A phenylalanine near the C-terminus of the target, a DUF4352 domain-containing protein from Streptomyces, stood out at this site. With the leucine beside it, it formed a hydrophobic patch in an otherwise acidic stretch, and the starting nanobody covered both this patch and the neighbouring strands. All structures and effects on binding described here were computed, not measured.

Target sequence: MHARRTALATIVILAAATLTACSEPAQGTAERATTENNSPVSSSPESDAPAADADEQPDTELAVGDTFAYTDGLKVRVDSIGTITRYGEYDTKPDADQTPFRVTFTITNGTKKPYDMDSFGYDAQGATTGGQTESLFVEVDSKQMAGRLAVGRSATFTSEYSIAKSDGKDIVFTMSRTDEAWLESGSFLGDDPNWTGTIK

Starting nanobody: DVQLVESGGGLVQPGGSLRLSCAASGFTINDYIAGWFRQAPGKEREFIGSILPNSDRTFYAVSEKGRFTISRDNSKNTLYLQMNSLRPEDTAVYYCAAKRLYTVNSKDYWGQGTLVTVSS

Computed backbone of the complex, before any changes:
């Protein structure tokens, strides 16, 4: 054993930017939703000048309506971030200085095995201020993420939150996976997908 | 400043053992999913295994089960990789990495690497 492995010290020193030039791990890719303006650019000549703008959107920075396609075939789309207008008798109503909202999202299991929804986690935060949200218990119009999703099937779920009115109405929603196969593959490294949108 | 620093690499004979350390500073390693990777010359980076935040649960690449063990000492804010029965094909630069789950705009943190050479 050599305490004087000076070549090793040299390698440590050079680790900075050059070692990060190896590709960062990636969990998947964005599938951008088609709108009246977003999609014509990809097939239209008038998009030549702003083609560089498409390169400024990392695959993990998504808008409401976009789908994140994980490398193993699992997909998630945030369908909407909207106002909560209906409450049941026992539902939690937020204080007057809070804005309640609902994130609606759809999971498609394109993997080769049934997927356990308990292996997903998610959270929401104020996109402008970084303000923390609080979970709301709202049963009306909600669909808690639970159970197992069969191969090839899709299911739609909701999660409900409040955020201080001082934090604005721009929301970022993020998801992480902790299913065993994902963790054993090392695929969890790389940025998680984030969806940004305004409460409508 | 957030940092991960690997140490404990070196020259070891085939069949030997080595323990690598990954010291975290600027954050609490126990709050992160953390793990080990390696990159042999001319090869892509390869996952070895990980340990869950706030838990002793570990996960290993199928190819690495049995010889390598990941552990964490929260009092030292340090992740470990115990490598046994080493072979020349284990020669690589070994990296630790950490990521906070369920966090908007979470970033991966990577160490600078420590070289392990398995040779007679």
């Amino acid at each position: 054993m050599h305490a004087r492995r000076t070549a090793l010290a040299t390698i440590v020193i050079l680790a900075a930017a050059t070692l990060t030039a190896c590709s960062e791990p990636a969990q998947g890719t964005a599938e951008r939703a088609t709108t009246e303006n977003n999609s014509p650019v990809s097939s239209s000549p008038e998009s030549d000048a702003p083609a560089a703008d498409a390169d400024e959107q990392p695959d993990t920075e998504l808008a409401v309506g976009d789908t994140f396609a994980y490398t193993d075939g699992l997909k998630v789309r945030v369908d909407s971030i909207g106002t909560i207008t209906r409450y049941g008798e026992y539902d939690t109503k937020p204080d007057a200085d809070q804005t309640p909202f609902r994130v609606t999202f759809t999971i498609t299991n394109g993997t080769k095995k049934p997927y356990d929804m308990d292996s997903f986690g998610y959270d929401a935060q104020g996109a402008t201020t970084g303000g923390q949200t609080e979970s709301l218990f709202v049963e009306v119009d909600s669909k808690q993420m639970a159970g197992r999703l069969a191969v090839g099937r899709s299911a739609t779920f909701t999660s409900e939150y409040s955020i201080a009115k001082s934090d604005g109405k721009d929301i970022v929603f993020t998801m992480s996976r902790t299913d065993e196969a994902w963790l054993e593959s090392g695929s969890f490294l790389g940025d998680d997908p984030n969806w940004t949108g305004t409460i409508k | 400043d957030v940092q991960l620093v690997e140490s404990g690499g070196g020259l070891v004979q085939p069949g030997g053992s080595l323990r690598l350390s990954c010291a975290a500073s600027g954050f609490t390693i126990n709050d992160y999913i953390a793990g080990w990777f390696r990159q042999a010359p001319g090869k892509e980076r390869e996952f070895i295994g990980s340990i869950l935040p706030n838990s002793d649960r570990t996960f290993y690449a199928v190819s690495e089960k049995g010889r390598f063990t990941i552990s964490r000492d929260n009092s030292k804010n340090t992740l470990y990789l115990q490598m046994n029965s080493l072979r020349p094909e284990d020669t690589a630069v070994y990296y630790c990495a950490a990521k906070r789950l369920y966090t908007v705009n979470s970033k991966d943190y990577w160490g600078q690497g420590t070289l392990v050479t398995v040779s007679s």

Residues are numbered sequentially along each chain, not by an antibody scheme. Every edit was made to the nanobody, and each design was compared with the reference, meaning the best design up to that point.

The first design changed Lys99 to Glu in CDR3, and predicted affinity decreased sharply. The lysine had formed a salt bridge with target Asp192, hydrogen bonded to the backbone of Phe188 and Gly190, and rested against Leu189. With glutamate, the nanobody could not be placed reliably. A carboxylate cannot donate those hydrogen bonds and would probably be repelled by Asp192.

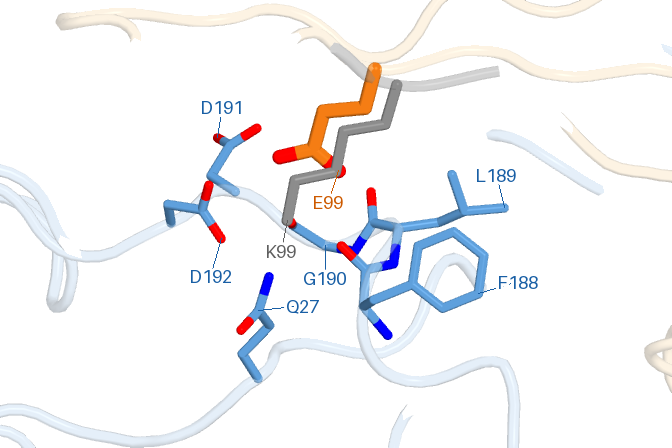
Lys99 to Glu, with the old side chain in gray, the new one in orange and target residues, including Phe188, Gly190 and Asp192, in blue. Here and below, any dashes link polar atoms that lie close in one sampled model; the description keeps to bonds found in a majority of the models.

Changing Lys99 to Arg reduced predicted binding, though less severely, and also left the pose uncertain. Positive charge alone therefore seemed insufficient. The broad guanidinium group may fit poorly where lysine's compact amine reached both the target backbone and Asp192.

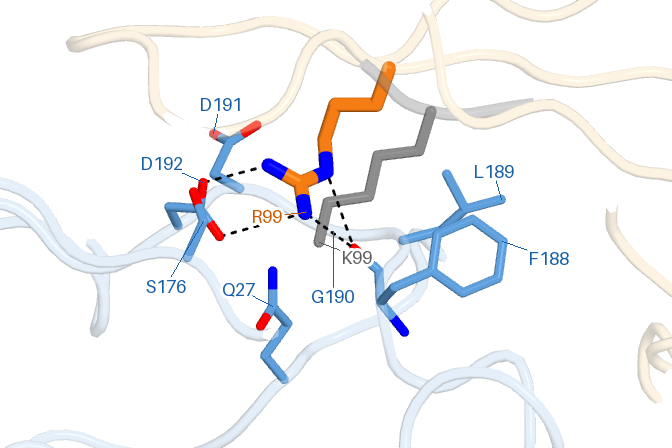
Lys99 to Arg, shown with target Phe188, Leu189, Gly190 and Asp192.

In CDR2, Phe59 to Tyr left predicted binding essentially unchanged. Although the pose shifted, tyrosine lay against the same helical target residues as phenylalanine: Glu180, Leu183 and Glu184. The hydroxyl apparently added little, and phenylalanine was kept.

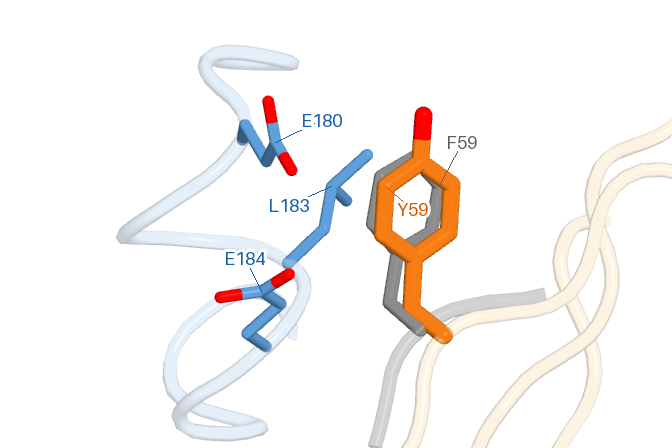
Phe59 to Tyr beside target Glu180, Leu183 and Glu184.

At the same position, Phe59 to Met had a negative predicted effect. No dependable pose emerged to show what became of the helix contacts. Since tyrosine had been tolerated, a flat, rigid ring may suit this surface better than a flexible hydrophobic chain.

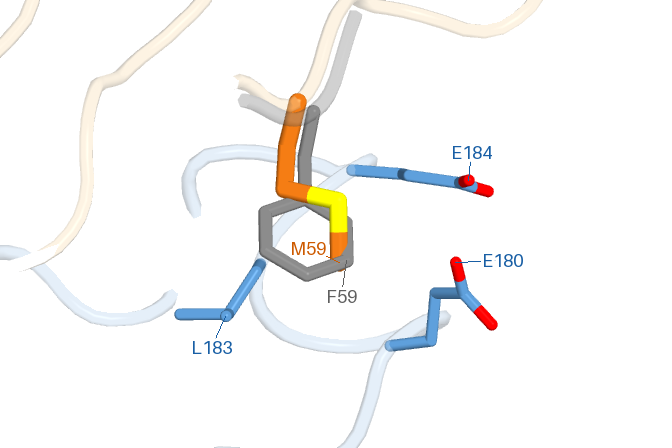
Phe59 to Met, with Glu180, Leu183 and Glu184 of the target.

With Tyr102 to Leu in CDR3, predicted affinity increased. Tyrosine had contacted target Gly121 and Ser176, making a backbone hydrogen bond to the latter. Leucine kept these, extended the packing to Tyr122, Thr174 and Met175, and added a backbone hydrogen bond to Asp192. The smaller side chain seemed to settle more closely onto the strands, even though nanobody Val104 lost touch with target Gln125 and Thr174. This design became the reference.

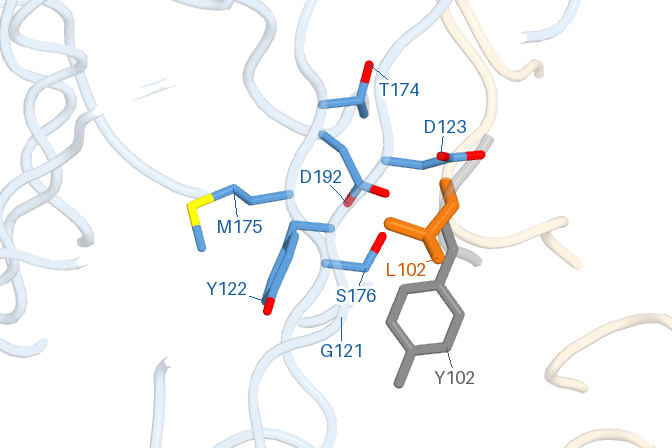
Tyr102 to Leu among target Gly121, Tyr122, Thr174, Met175, Ser176 and Asp192.

The next design combined Phe59 to Trp with two CDR3 edits, Val104 to Phe and Asp108 to Asn, and predicted binding was greatly reduced. In the reference, Phe59 had met the target helix and Val104 had touched target Val172 and Asn194. Asp108 had contacted target Leu189 and bonded to the Gly190 backbone, while lying near the like charge of Glu24. The larger rings may have crowded the interface, but without a trustworthy pose or separate tests, no single edit could be blamed.

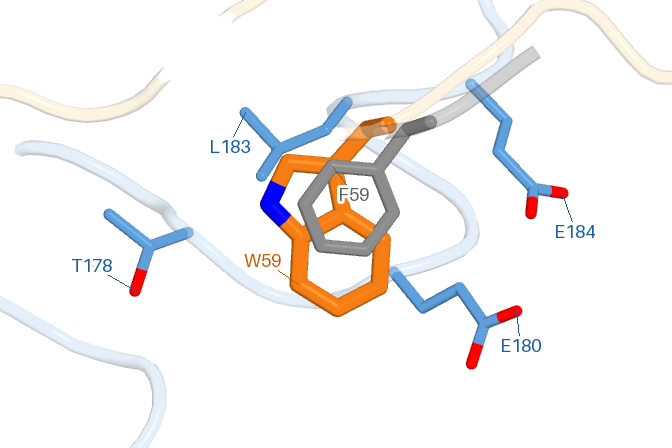
Phe59 to Trp near target Thr178, Glu180, Leu183 and Glu184.

Together, Leu102 to Tyr, Asn105 to Gly and Asp108 to Asn had a neutral predicted effect, so the reference stood. Tyrosine returned to its narrower contact with target Gly121 and Ser176, and glycine gave up only glancing contacts with Glu61 and Asp191. Asn108 replaced the like-charge pairing with target Glu24 by a hydrogen bond, and nanobody Trp110 also bonded to Glu24. That relief may have offset the loss of leucine, although it was not tested in isolation.

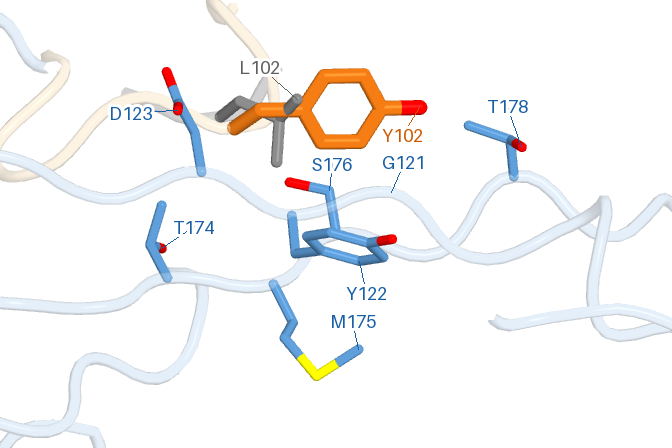
Leu102 to Tyr, shown with target Gly121, Tyr122, Thr174 and Ser176.

A CDR3 design carrying Lys99 to Trp, Leu101 to Tyr and Ser106 to Arg was expected to hurt binding badly. Its placement on the target was unresolved. Leu101 had leaned on target Ser176, while Ser106 had only grazed Asp191. Losing the lysine's polar contacts was a plausible cause, given the earlier edits there, but the other bulky replacements could have contributed.

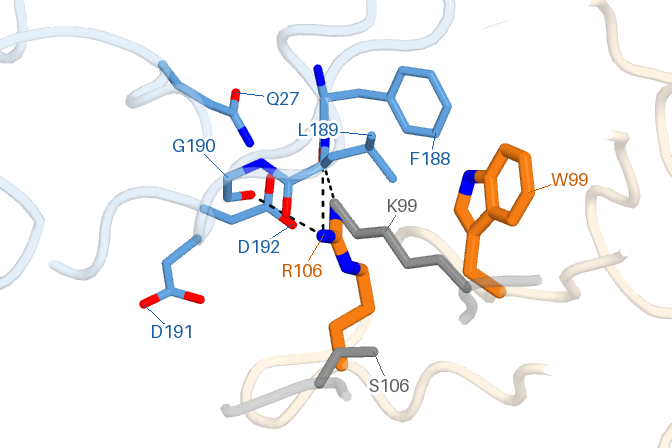
Lys99 to Trp and Ser106 to Arg, with target Gln27 and the stretch from Phe188 to Asp192.

On its own, Val104 to Tyr left predicted affinity about level. Tyrosine retained valine's contacts with target Val172 and Asn194 and also reached Glu61 and Gln125, hydrogen bonding to both. Elsewhere, nanobody Leu102 lost its bond to target Asp192, and nanobody Asp108 lost its hold on Leu189 and Gly190 while approaching the negative Asp191. Gains and losses may have cancelled, and the edit was not adopted.

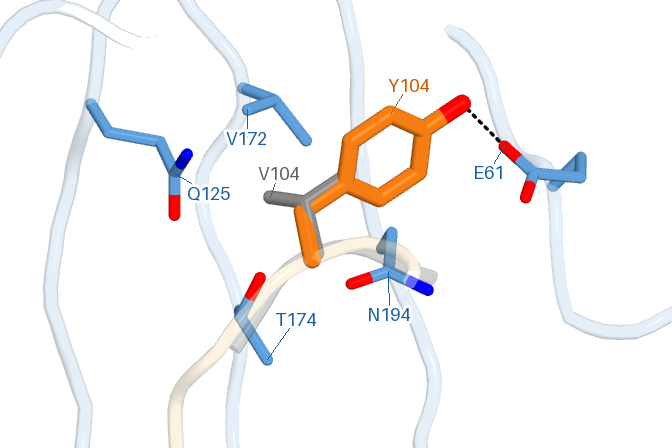
Val104 to Tyr amid target Glu61, Gln125, Val172 and Asn194.

For Thr103 to His in CDR3, the predicted effect was negative. Threonine had only brushed target Thr174, and histidine found no stable partner. Nanobody Val104 gained contact with target Gln125, but the backbone bond from Leu102 to target Asp192 disappeared, suggesting an indirect effect through loop shape.

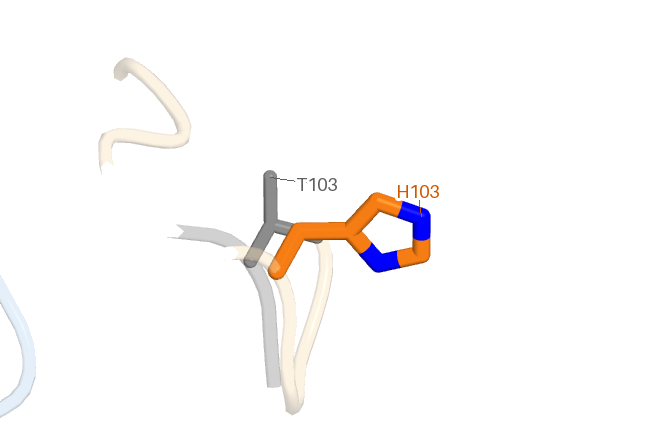
Thr103 to His, with no target residue close enough to be drawn.

In CDR1, Ile33 to Thr caused a large decrease in predicted affinity. Isoleucine had sat against the ring of target Phe188, and no reliable binding mode was found without it. Threonine is also beta-branched but is smaller and polar, so hydrophobic cover for that ring was probably what mattered.

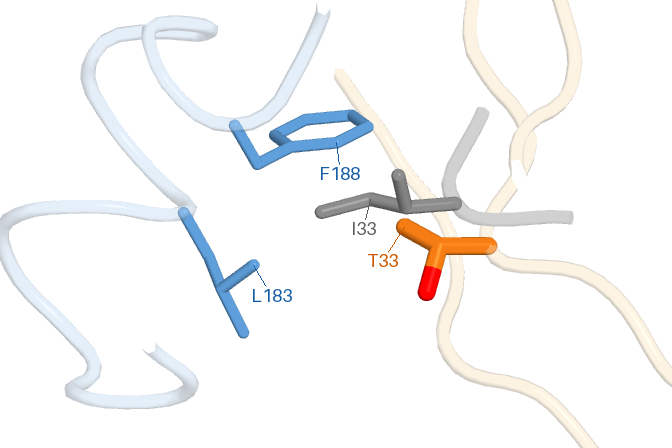
Ile33 to Thr beside target Leu183 and Phe188.

Combining Asn30 to Asp in CDR1 with Leu102 to Tyr and Thr103 to Ser reduced predicted binding. Position 30 had no lasting target contact in either form, and serine skimmed target Thr174 as threonine had. Tyrosine again lacked leucine's wider packing and its bond to target Asp192. That reversal fitted the earlier comparison at position 102, though its share of the loss could not be separated.

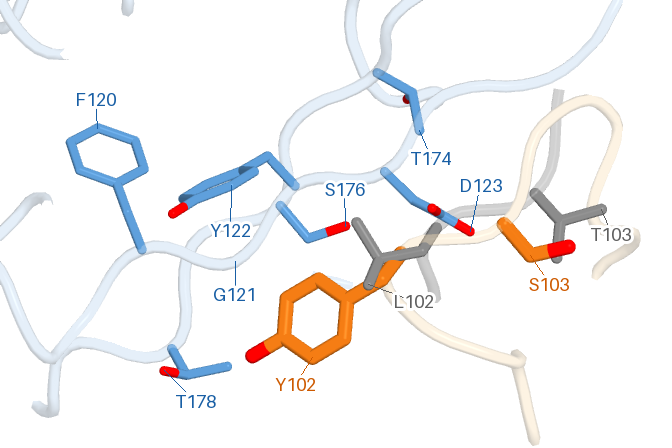
Leu102 to Tyr and Thr103 to Ser, with target Gly121, Tyr122, Thr174 and Ser176.

The single edit Lys99 to Tyr had a strongly negative predicted effect, and the complex could not be modelled with confidence. A neutral ring cannot form the salt bridge to target Asp192. As with glutamate and arginine, the likely problem was the absence of a small, charged hydrogen-bond donor next to the target backbone.

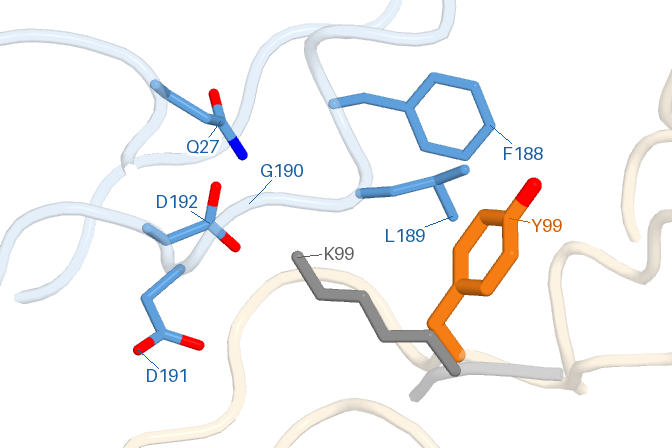
Lys99 to Tyr near target Phe188, Leu189, Gly190 and Asp192.

When Leu102 to Thr, Thr103 to Val and Val104 to Tyr were made together, predicted binding improved. Thr102 covered less than leucine but kept target Gly121, Tyr122 and the backbone bond to Ser176. Val103 lightly touched target Gln125 and Thr174, while Tyr104 again bonded to Glu61 and Gln125 and lay against Val172 and Asn194.

The pose also shifted, giving nanobody Arg45 a salt bridge to target Glu24 and bringing Phe59 onto target Phe188. Nanobody Phe47 left target Glu184 and Ser185, and nanobody Ser50 drew back from Phe188. Because Tyr104 alone had been neutral, the gain seemed to need at least one of the neighbouring edits. All three were carried forward in the new reference.

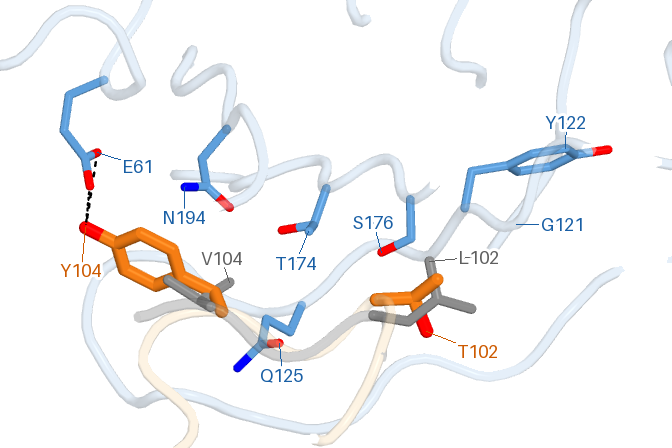
Leu102 to Thr and Val104 to Tyr, with target Glu61, Gly121, Tyr122, Gln125 and Ser176.

In CDR2, Ser50 to Gly was expected to help binding. Serine had retained only a marginal contact with target Phe188, and glycine made no consistent contact at all. The nanobody moved again, and its framework residue Val62 met target Glu184 through packing and a backbone-to-backbone hydrogen bond. The Arg45 salt bridge and the bond from Thr102 to target Ser176 were lost. Removing the side chain may have allowed better seating against the helix, and this design became the reference.

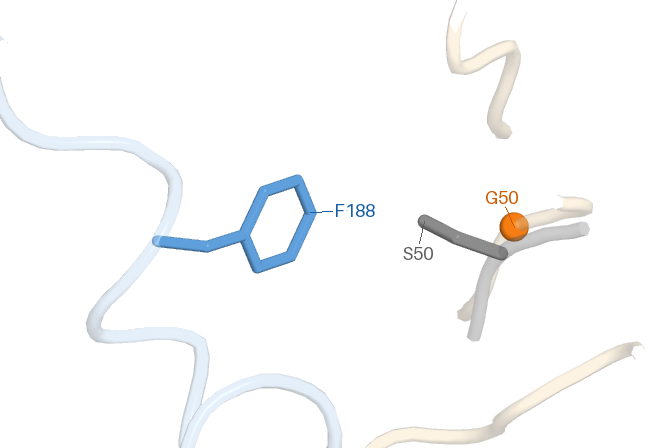
Ser50 to Gly beside target Phe188.

A design with Arg57 to His in CDR2, plus Lys99 to Ser and Tyr104 to Ala, showed a steep decrease in predicted affinity. Histidine exchanged arginine's bond to the target Thr178 backbone for one to Glu180. Serine lost lysine's bonds to target Phe188, Gly190 and Asp192, and scarcely reached Leu189. Alanine kept only target Val172 and the backbone bond to Gln125. In the shifted pose, the bond from Val62 to target Glu184 also vanished. The truncations at 99 and 104 were likely contributors, but neither was isolated.

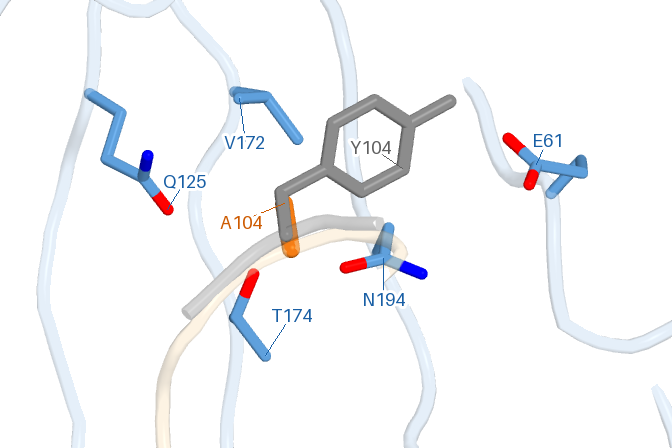
Tyr104 to Ala, shown with target Glu61, Gln125, Val172 and Asn194.

Changing Val103 to Asn reduced predicted binding. Both side chains made only faint contact with target Gln125 and Thr174, and the pose shifted to bring nanobody Thr102 against target Ser176. These contacts did not explain the loss.

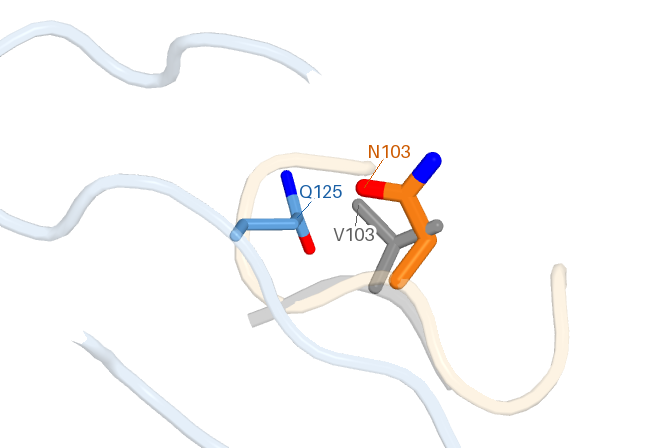
Val103 to Asn next to target Gln125.

The best design overall differed from the start by Ser50 to Gly, Tyr102 to Thr, Thr103 to Val and Val104 to Tyr. Its predicted binding was greatly improved over the starting nanobody, and its interface was modelled with confidence.

Final sequence: DVQLVESGGGLVQPGGSLRLSCAASGFTINDYIAGWFRQAPGKEREFIGGILPNSDRTFYAVSEKGRFTISRDNSKNTLYLQMNSLRPEDTAVYYCAAKRLTVYNSKDYWGQGTLVTVSS

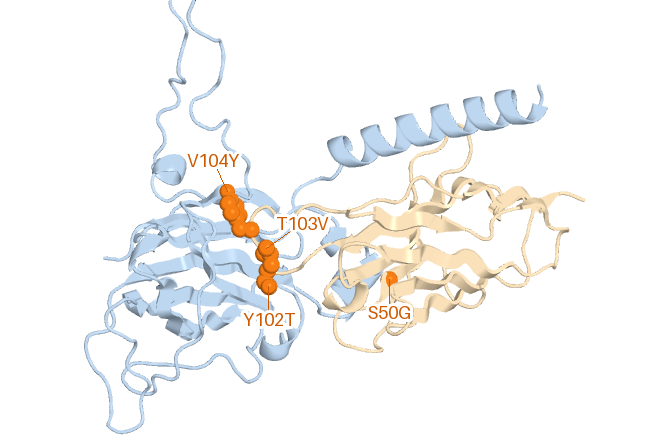
The whole final complex, with the target in pale blue, the nanobody in pale orange and the side chains that differ from the start as orange spheres.

The predictions favored a binder that surrounded target Leu183, Phe188 and Leu189 with hydrophobic side chains. These came from Ile33, Phe37, Phe47, Leu52 and a ring at position 59, where Phe and Tyr performed alike, while glycine was preferred to serine at nearby position 50. They also favored lysine specifically at 99, linking the target backbone and Asp192.

Along the strands, the preferred CDR3 had a residue smaller than tyrosine at 102, with Thr102, Val103 and Tyr104 working best as a set and Tyr104 reaching target Glu61 and Gln125. The predictions argued against replacing Lys99, even with arginine, and against threonine at 33, methionine at 59, or histidine or asparagine at 103, a position that mattered despite having little direct contact with the target.